The target was ribose-5-phosphate isomerase: MSSYKLQNLKIPLLDLNEVDILDIYIDGADEINTKKYMIKGKGAALTREKIIASAAKKFICIVDSSKIVSVLGGVPLPIEVIPMARTIVSKRIVDLGGMPKYRKGVVTENGNILLDVHNLTIFNALALEREINNIPGVVTVGLFAHRSADLAIISGNQGIQVIE

The starting binder was: MSEEEQKKSVKQALEALKEALKKYKGKTFNIAIDVRNISRIFRLSYDEAIEKFRELLEELKRIGLPFND

The two are predicted to dock like this:
């Protein structure tokens, strides 16, 4: 397995069922905070990303400085949802104070839809991740708090910031 | 961010990553890199990102860090 081998160095070519051990996972994020909790999924691959992150011994997140925030929620929070559950999940997200928006024109590689949840200020990422993940029909929530980064490398005009 | 500042930011990030990976010694290890998502985050073309990570991994091999991909 290798995301960088041959000309198809991509996550879709990775078969975790055939990998004995995954030592290191390297990826970016749409937002990351100082606890290394992240929002991921603007690229529509959040389910694969969370599965790989869960399988890896170390998760190294690399981003530019525009992605580091004190409170998550400046970007919408993606949720991958089974198509038949679009409405029931949306209603539950409204009850939680979010503004769910269906991502038109997108079907994930798993055959599912995406909701982008706006209007969140995420003070307790662990609790929100757990609560959304428990809604029937949710495949993956784009919050990476229970499995956060082990190392964050943030590159900006003023140099490198590393958060361990 | 100008094209020159963007390239400097990517170069800095990859150097920091190389240093972090140098701490893995004494055994072969498996790495998964989400090059497509990283290229989106850093506003690189996918082909540019692939080449930069390929160069990084070749450099790590040259200095004796064993790994399986």
């Amino acid at each position: 397995m290798s995301s960088y081998k041959l000309q198809n160095l991509k996550i879709p070519l990775l078969d975790l069922n055939e990998v004995d051990i995954l030592d290191i996972y390297i990826d970016g994020a749409d937002e990351i905070n100082t606890k290394k909790y992240m929002i991921k999924g603007k690229g529509a691959a959040l389910t694969r990303e969370k599965i790989i992150a869960s399988a890896a011994k170390k998760f190294i997140c690399i981003v530019d400085s525009s992605k580091i925030v004190s409170v998550l929620g400046g970007v919408p929070l993606p949720i991958e949802v089974i198509p038949m559950a679009r409405t029931i999940v949306s209603k539950r997200i409204v009850d939680l104070g979010g503004m769910p928006k269906y991502r038109k024109g997108v079907v994930t590689e798993n055959g599912n839809i995406l909701l982008d949840v706006h209007n969140l200020t995420i003070f307790n990422a662990l609790a929100l991740e757990r609560e959304i993940n428990n809604i029937p029909g949710v495949v993956t929530v784009g919050l990476f708090a229970h499995r956060s980064a082990d190392l964050a490398i943030i590159s900006g005009n003023q140099g490198i910031q590393v958060i361990e | 961010m100008s094209e020159e500042e963007q390239k400097k930011s990517v170069k800095q990030a990859l150097e920091a990553l190389k240093e972090a990976l140098k701490k893995y010694k004494g055994k072969t290890f498996n790495i998964a890199i989400d090059v497509r998502n990283i290229s989106r985050i850093f506003r690189l073309s996918y082909d540019e990102a692939i080449e930069k990570f390929r160069e990084l991994l070749e450099e790590l091999k040259r200095i004796g860090l064993p790994f399986n991909d």

All structures and outcomes here were computed rather than measured, so every statement about binding is a prediction drawn from a modeled interface.

The first design made the binder changes N30P+F42Y and was predicted to bind worse than the starting sequence, which remained the baseline. Binder N30 lay in a strand paired with the target. Proline kept backbone bonds to target D23 and I24 but lost the hydrogen bond to the backbone of target I21. The binder also shifted, and position 42 in its second helix left target I62, V63 and D64 for I11 and L13. Either change could have caused the setback.

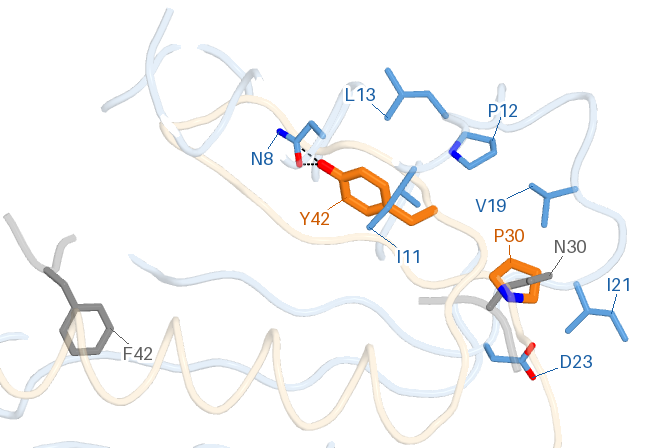
N30P+F42Y near target I11, L13, V19, I21 and D23, with old side chains gray, new ones orange and target residues blue. Each close-up shows one of several predicted models, with close polar atoms joined by dashes; the description keeps to bonds found in a majority of the models.

R40L was predicted to weaken binding. In the binder's second helix, R40 had formed a salt bridge with target D30 and rested against target K42 and G43. Leucine cannot pair with a charge, and it ended up against target L13 as the binder moved. Binder S9 and Q12 also lost hydrogen bonds to target S155, suggesting that the arginine helped hold the whole binder in position.

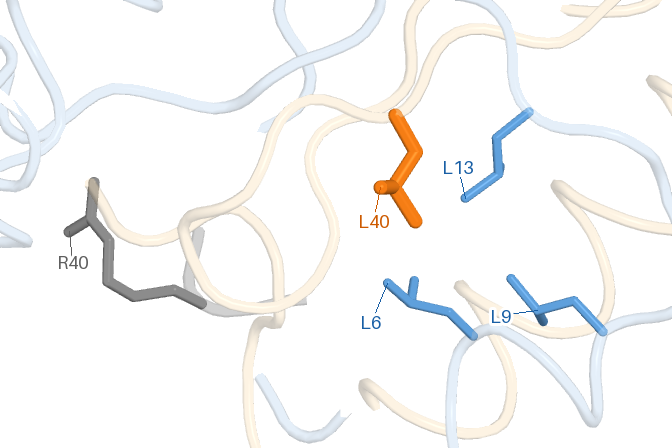
R40L with target L6, L9 and L13, the old binder superimposed on the new pose.

A13Q+Y46D was computed to be strongly unfavorable. Binder A13, in the first helix, had only grazed the target. Glutamine reached target I62 and hydrogen-bonded to V63, I153 and S155, while binder S9 and Q12 lost bonds to that serine. Binder position 46, in the third helix, had no lasting target contact as either residue. Crowding at 13 or the loss of an aromatic side chain supporting the fold could have been responsible, but neither change was tested alone.

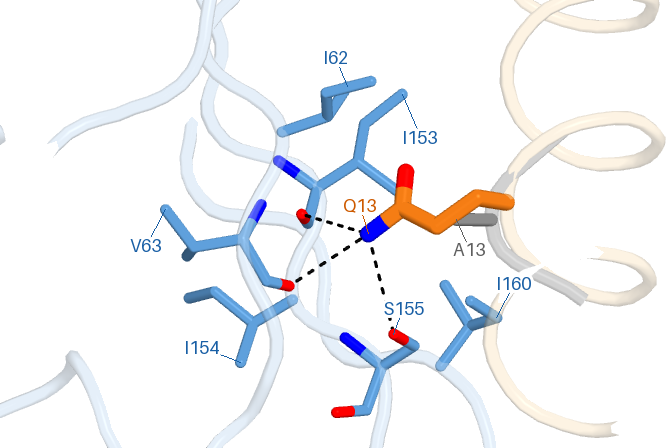
A13Q among target I62, V63, I153, S155 and I160.

F29I+D34N was predicted to strengthen binding and became the baseline. Binder D34, just past the strand, had held a negative charge close to target D27 and E49. Asparagine, similar in size but neutral, hydrogen-bonded to both acids and to target Y25 while keeping the backbone pairing with target I26. At the strand's other end, binder I29 still touched target D23 but lacked the phenylalanine's contact with target I24. Replacing repulsion with hydrogen bonds was the likeliest source of the gain, although the changes came together and the binder also shifted.

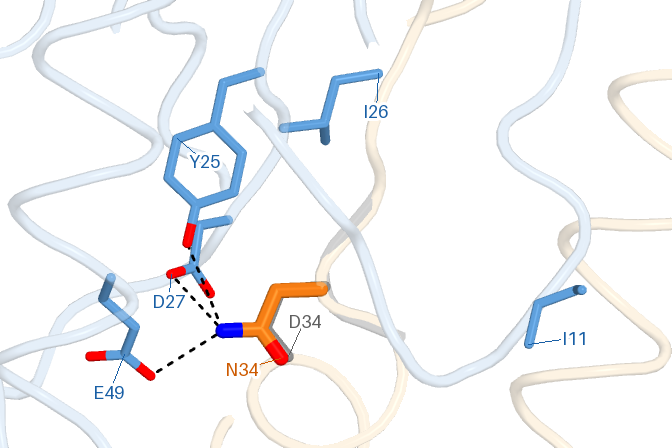
D34N beside target Y25, I26, D27 and E49.

On this baseline, F42Y alone left predicted binding about the same and was not kept. The ring stayed on target I62, V63 and D64, and tyrosine added hydrogen bonds to target S155 and the backbone of V63 and D64. Binder Q12 meanwhile lost its bonds to target S155 and G156, so the hydroxyl appeared to trade one set of polar contacts for another.

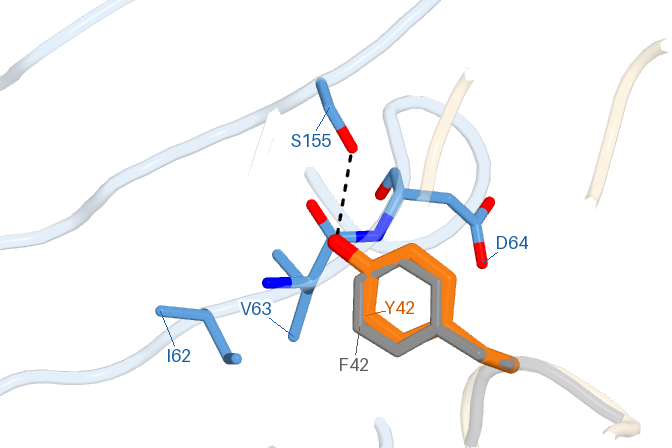
F42Y against target I62, V63, D64 and S155.

I41V was computed to be neutral, and isoleucine stayed. The shorter side chain in the binder's second helix still met target G28 and V63. It gave up packing against target A29 and K67 but gained a hydrogen bond from its backbone to that lysine, which may have offset the lost surface.

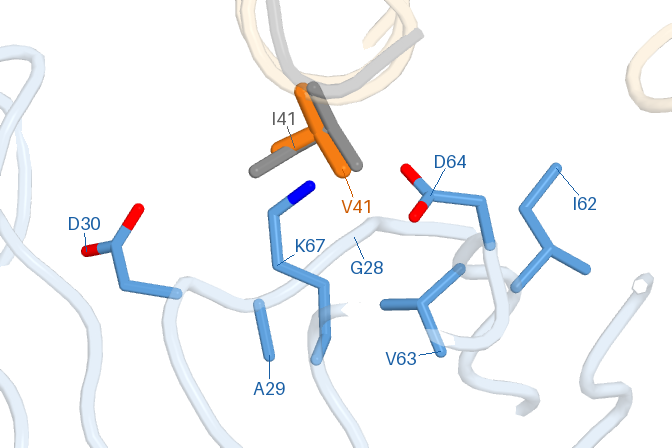
I41V with target G28, A29, V63 and K67.

The design carrying N34M+I41M was predicted to bind more weakly. Binder M34 reached target I52 but could not reproduce the asparagine's hydrogen bonds to target Y25, D27 and E49. Binder M41 exchanged target A29 and K67 for D64. The binder moved as well, breaking the salt bridge between its R40 and target D30. A nonpolar side chain seemed a poor match for the acidic patch, though the change at 41 may have shared the cost.

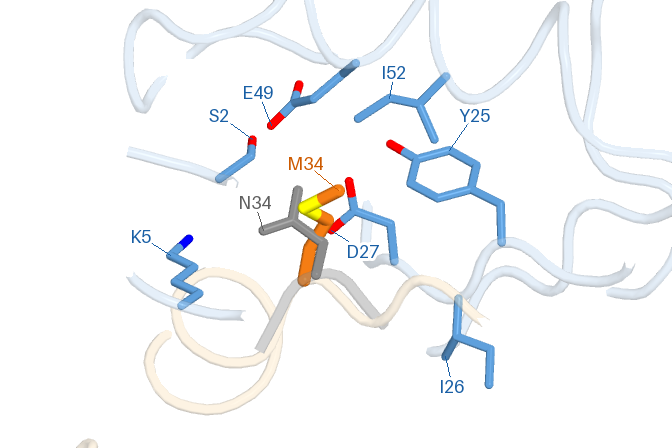
N34M near target Y25, D27, E49 and I52.

I50L made no appreciable difference to predicted binding. Binder I50, in the third helix, had no persistent target contact in this baseline, and leucine only brushed target Q7. The swap had little interface to act on and was set aside.

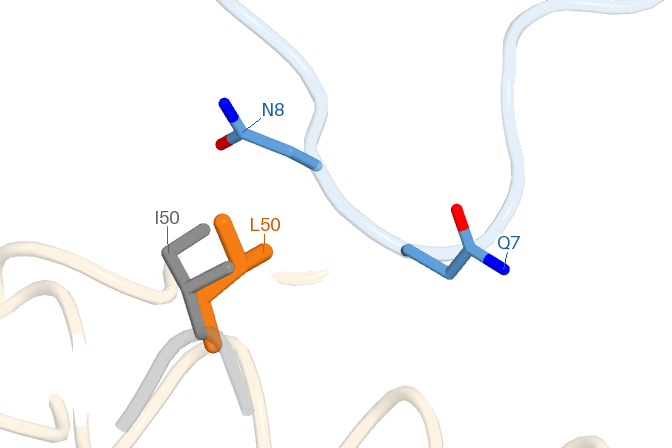
I50L near target Q7 and N8.

With P66K, the binder was predicted to bind more tightly, and this change joined F29I+D34N in the baseline. Position 66 lay in a loop near the binder's C terminus, where neither proline nor lysine held a steady contact with the target. Elsewhere, binder V35 and L57 gained packing against target L9, and binder N34 met target I11 while losing its hydrogen bond to target Y25. An indirect effect on how the target's N-terminal region lay against the binder was possible, but contacts at 66 did not explain the gain.

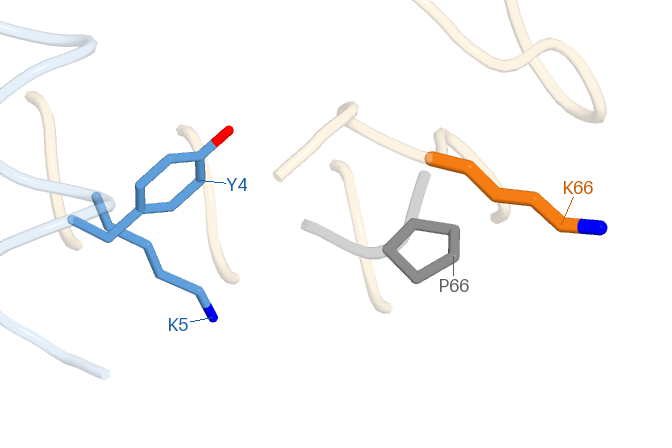
P66K with target Y4 and K5.

Retried on the new baseline, I41V again left predicted binding essentially unchanged. As before, valine kept target G28 and V63, lost packing on A29 and K67, and bonded to K67 through its backbone. Binder V35 also lost touch with target L9. Either β-branched side chain seemed adequate, and I41 was retained.

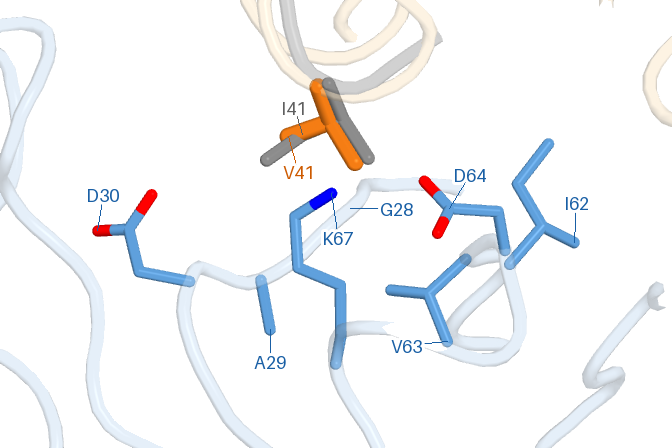
I41V beside target G28, A29, V63 and K67.

F42Y+E55K was predicted to bind about as well as the baseline and was not carried forward. Binder Y42 once more bonded to target V63, D64 and S155, while binder Q12 let go of target S155 and G156. Binder position 55, in the third helix, made no regular target contact with either charge, so the reversal had no evident partner to attract or repel.

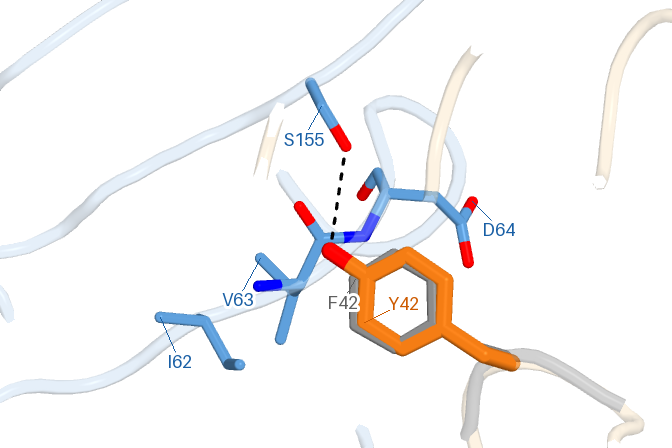
F42Y with target I62, V63, D64 and S155.

F42Y by itself was also computed to be neutral on this baseline. Tyrosine preserved the ring's packing and bonded to target S155 and the V63 backbone, and binder M1 came against target D64. The same bonds from binder Q12 disappeared, supporting the idea that the two side chains competed around target S155.

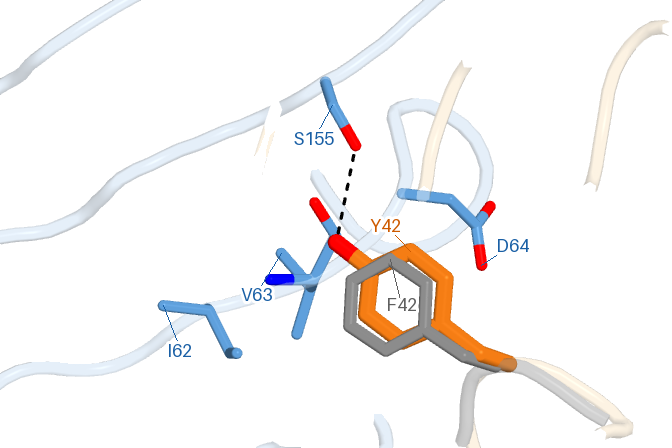
F42Y next to target I62, V63, D64 and S155.

K23P was predicted to neither strengthen nor weaken binding. Binder K23, in the loop after the first helix, had sat near the like charge of target K58. Proline removed that pairing without making a contact of its own, and binder L57 slipped off target L9. The repulsion may have cost little, since flexible lysines can turn toward solvent. The baseline stood.

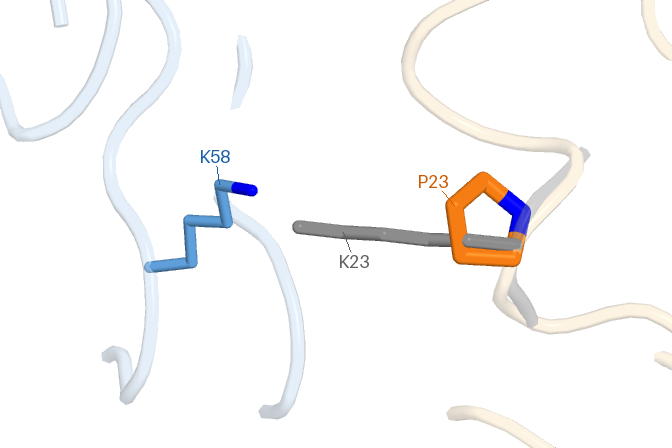
K23P near target K58.

F42Y+I50L came out about level with the baseline in predicted binding, and neither change was adopted. Binder Y42 repeated its exchange, bonding to target V63 and S155 as binder Q12 lost its hydrogen bonds. Binder I50 had by now come to rest on target L6 and L9, and leucine lost those contacts with no clear net penalty.

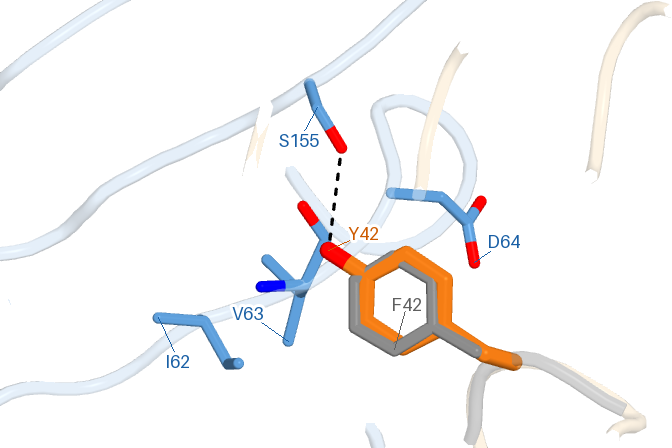
F42Y alongside target I62, V63, D64 and S155.

S2T was computed to be neutral and was dropped. Neither residue, at the binder's N terminus, engaged the target consistently. Binder N34 lost its packing on target I11, as did binder V35 and L57 on target L9. These contacts had appeared with P66K, so losing them harmlessly cast doubt on them as the reason for that gain.

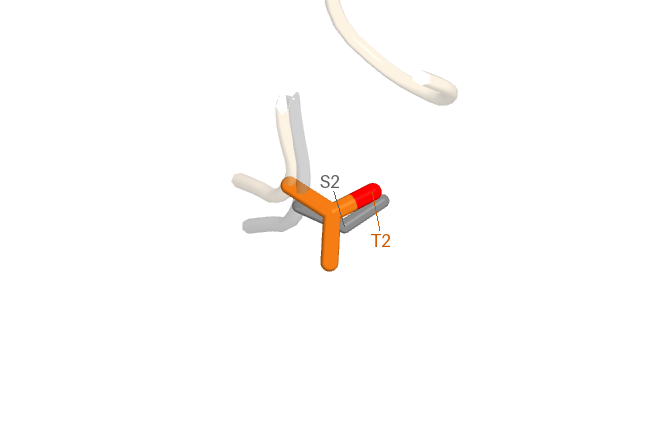
S2T, with no target residue close enough to be drawn.

A20F+I29K was predicted to bind worse. In the binder's first helix, phenylalanine turned a glancing contact with target L151 into fuller packing. Binder K29 replaced packing on target D23 with a backbone hydrogen bond and formed no salt bridge. Binder I31 lost its contact with target I26, and binder R43 came near the like charge of target K67. Extra bulk at 20 or the loss of a hydrophobic residue at 29 may have disturbed packing along the strand, but the effects could not be separated.

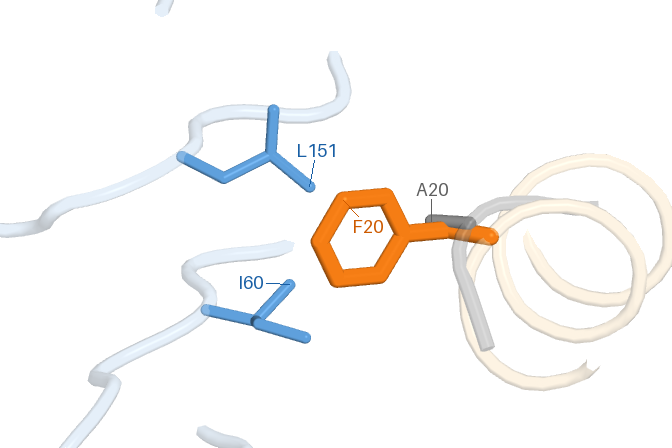
A20F beside target I60 and L151.

I29L+E58W left predicted binding much as it was, so the baseline held. Leucine at binder position 29 lay against target D23 just as isoleucine had, as expected of a conservative swap. Binder position 58, in the third helix, found no stable partner on the target even as a large tryptophan.

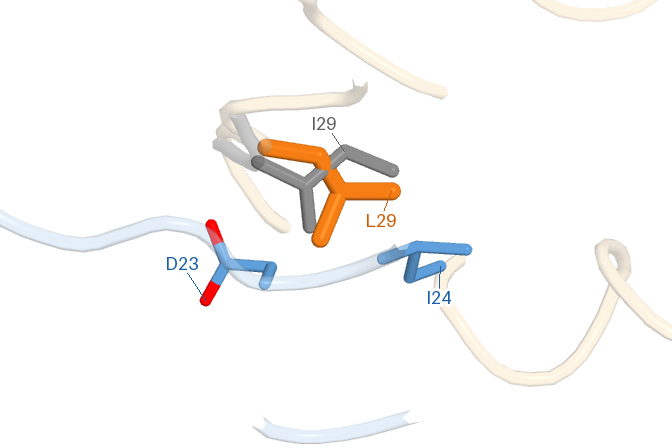
I29L with target D23 and I24.

I50L, tested alone on this baseline, was predicted to bind about equally well and was not kept. The packing of binder I50 against target L6 and L9 vanished with no compensating contact elsewhere, which suggested that this edge of the interface contributed little.

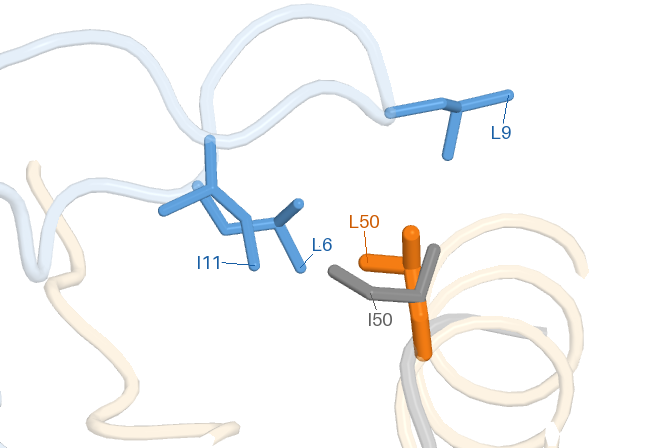
I50L near target L6, L9 and I11.

L17V was computed to be roughly neutral, and leucine was retained. From the binder's first helix, L17 had packed against target I26, I60 and I153, whereas valine only skimmed them. Binder A16 also lost contact with target I160, while binder I41 gained contacts with target D30 and K67. Those adjustments may have compensated, but the contacts did not clearly explain why looser hydrophobic packing was tolerated.

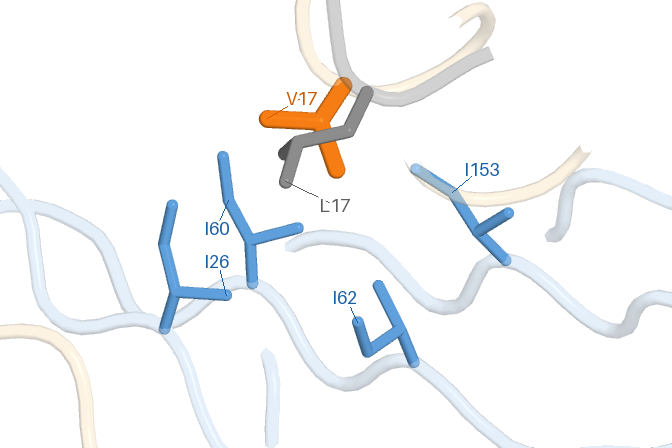
L17V facing target I26, I60, I62 and I153.

The best design overall carried F29I+D34N+P66K and was predicted to bind far better than the start, with a confidently modeled interface. Its sequence was: MSEEEQKKSVKQALEALKEALKKYKGKTINIAINVRNISRIFRLSYDEAIEKFRELLEELKRIGLKFND

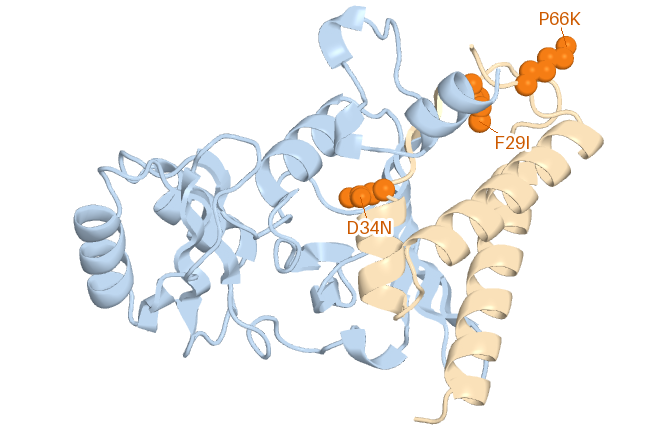
The whole final complex, with the target pale blue, the binder pale orange and the side chains changed by F29I+D34N+P66K as orange spheres.

The predictions favored a binder whose residues 30 to 34 paired backbone to backbone with target D23, I24 and I26, flanked by hydrophobic side chains. Binder A16, L17, I31, I33, I38 and F42 covered a surface formed by target I24, I26, I60, I62, V63, I153 and I160. Around it, the preferred polar groups were a neutral hydrogen-bond donor at binder 34 facing target D27 and E49, arginine at binder 40 for target D30, and binder S9 and Q12 near target S155. Lysine was favored over proline at binder 66, the only gain traced to a single change, though its cause remained unclear.

The binder tolerated isoleucine or valine at 41, leucine or valine at 17, and isoleucine or leucine at 29 and 50. Tyrosine at 42 alone only rearranged hydrogen bonds, and the changes at 2, 23, 55 and 58 brought no predicted benefit. The clearest thing to avoid was replacing binder R40 with a nonpolar residue such as leucine. With less certainty, because the evidence came from paired changes, the predictions also argued against an acid or methionine at binder 34, proline at 30, methionine at 41, lysine at 29, aspartate at 46, and larger side chains in place of the alanines at 13 and 20.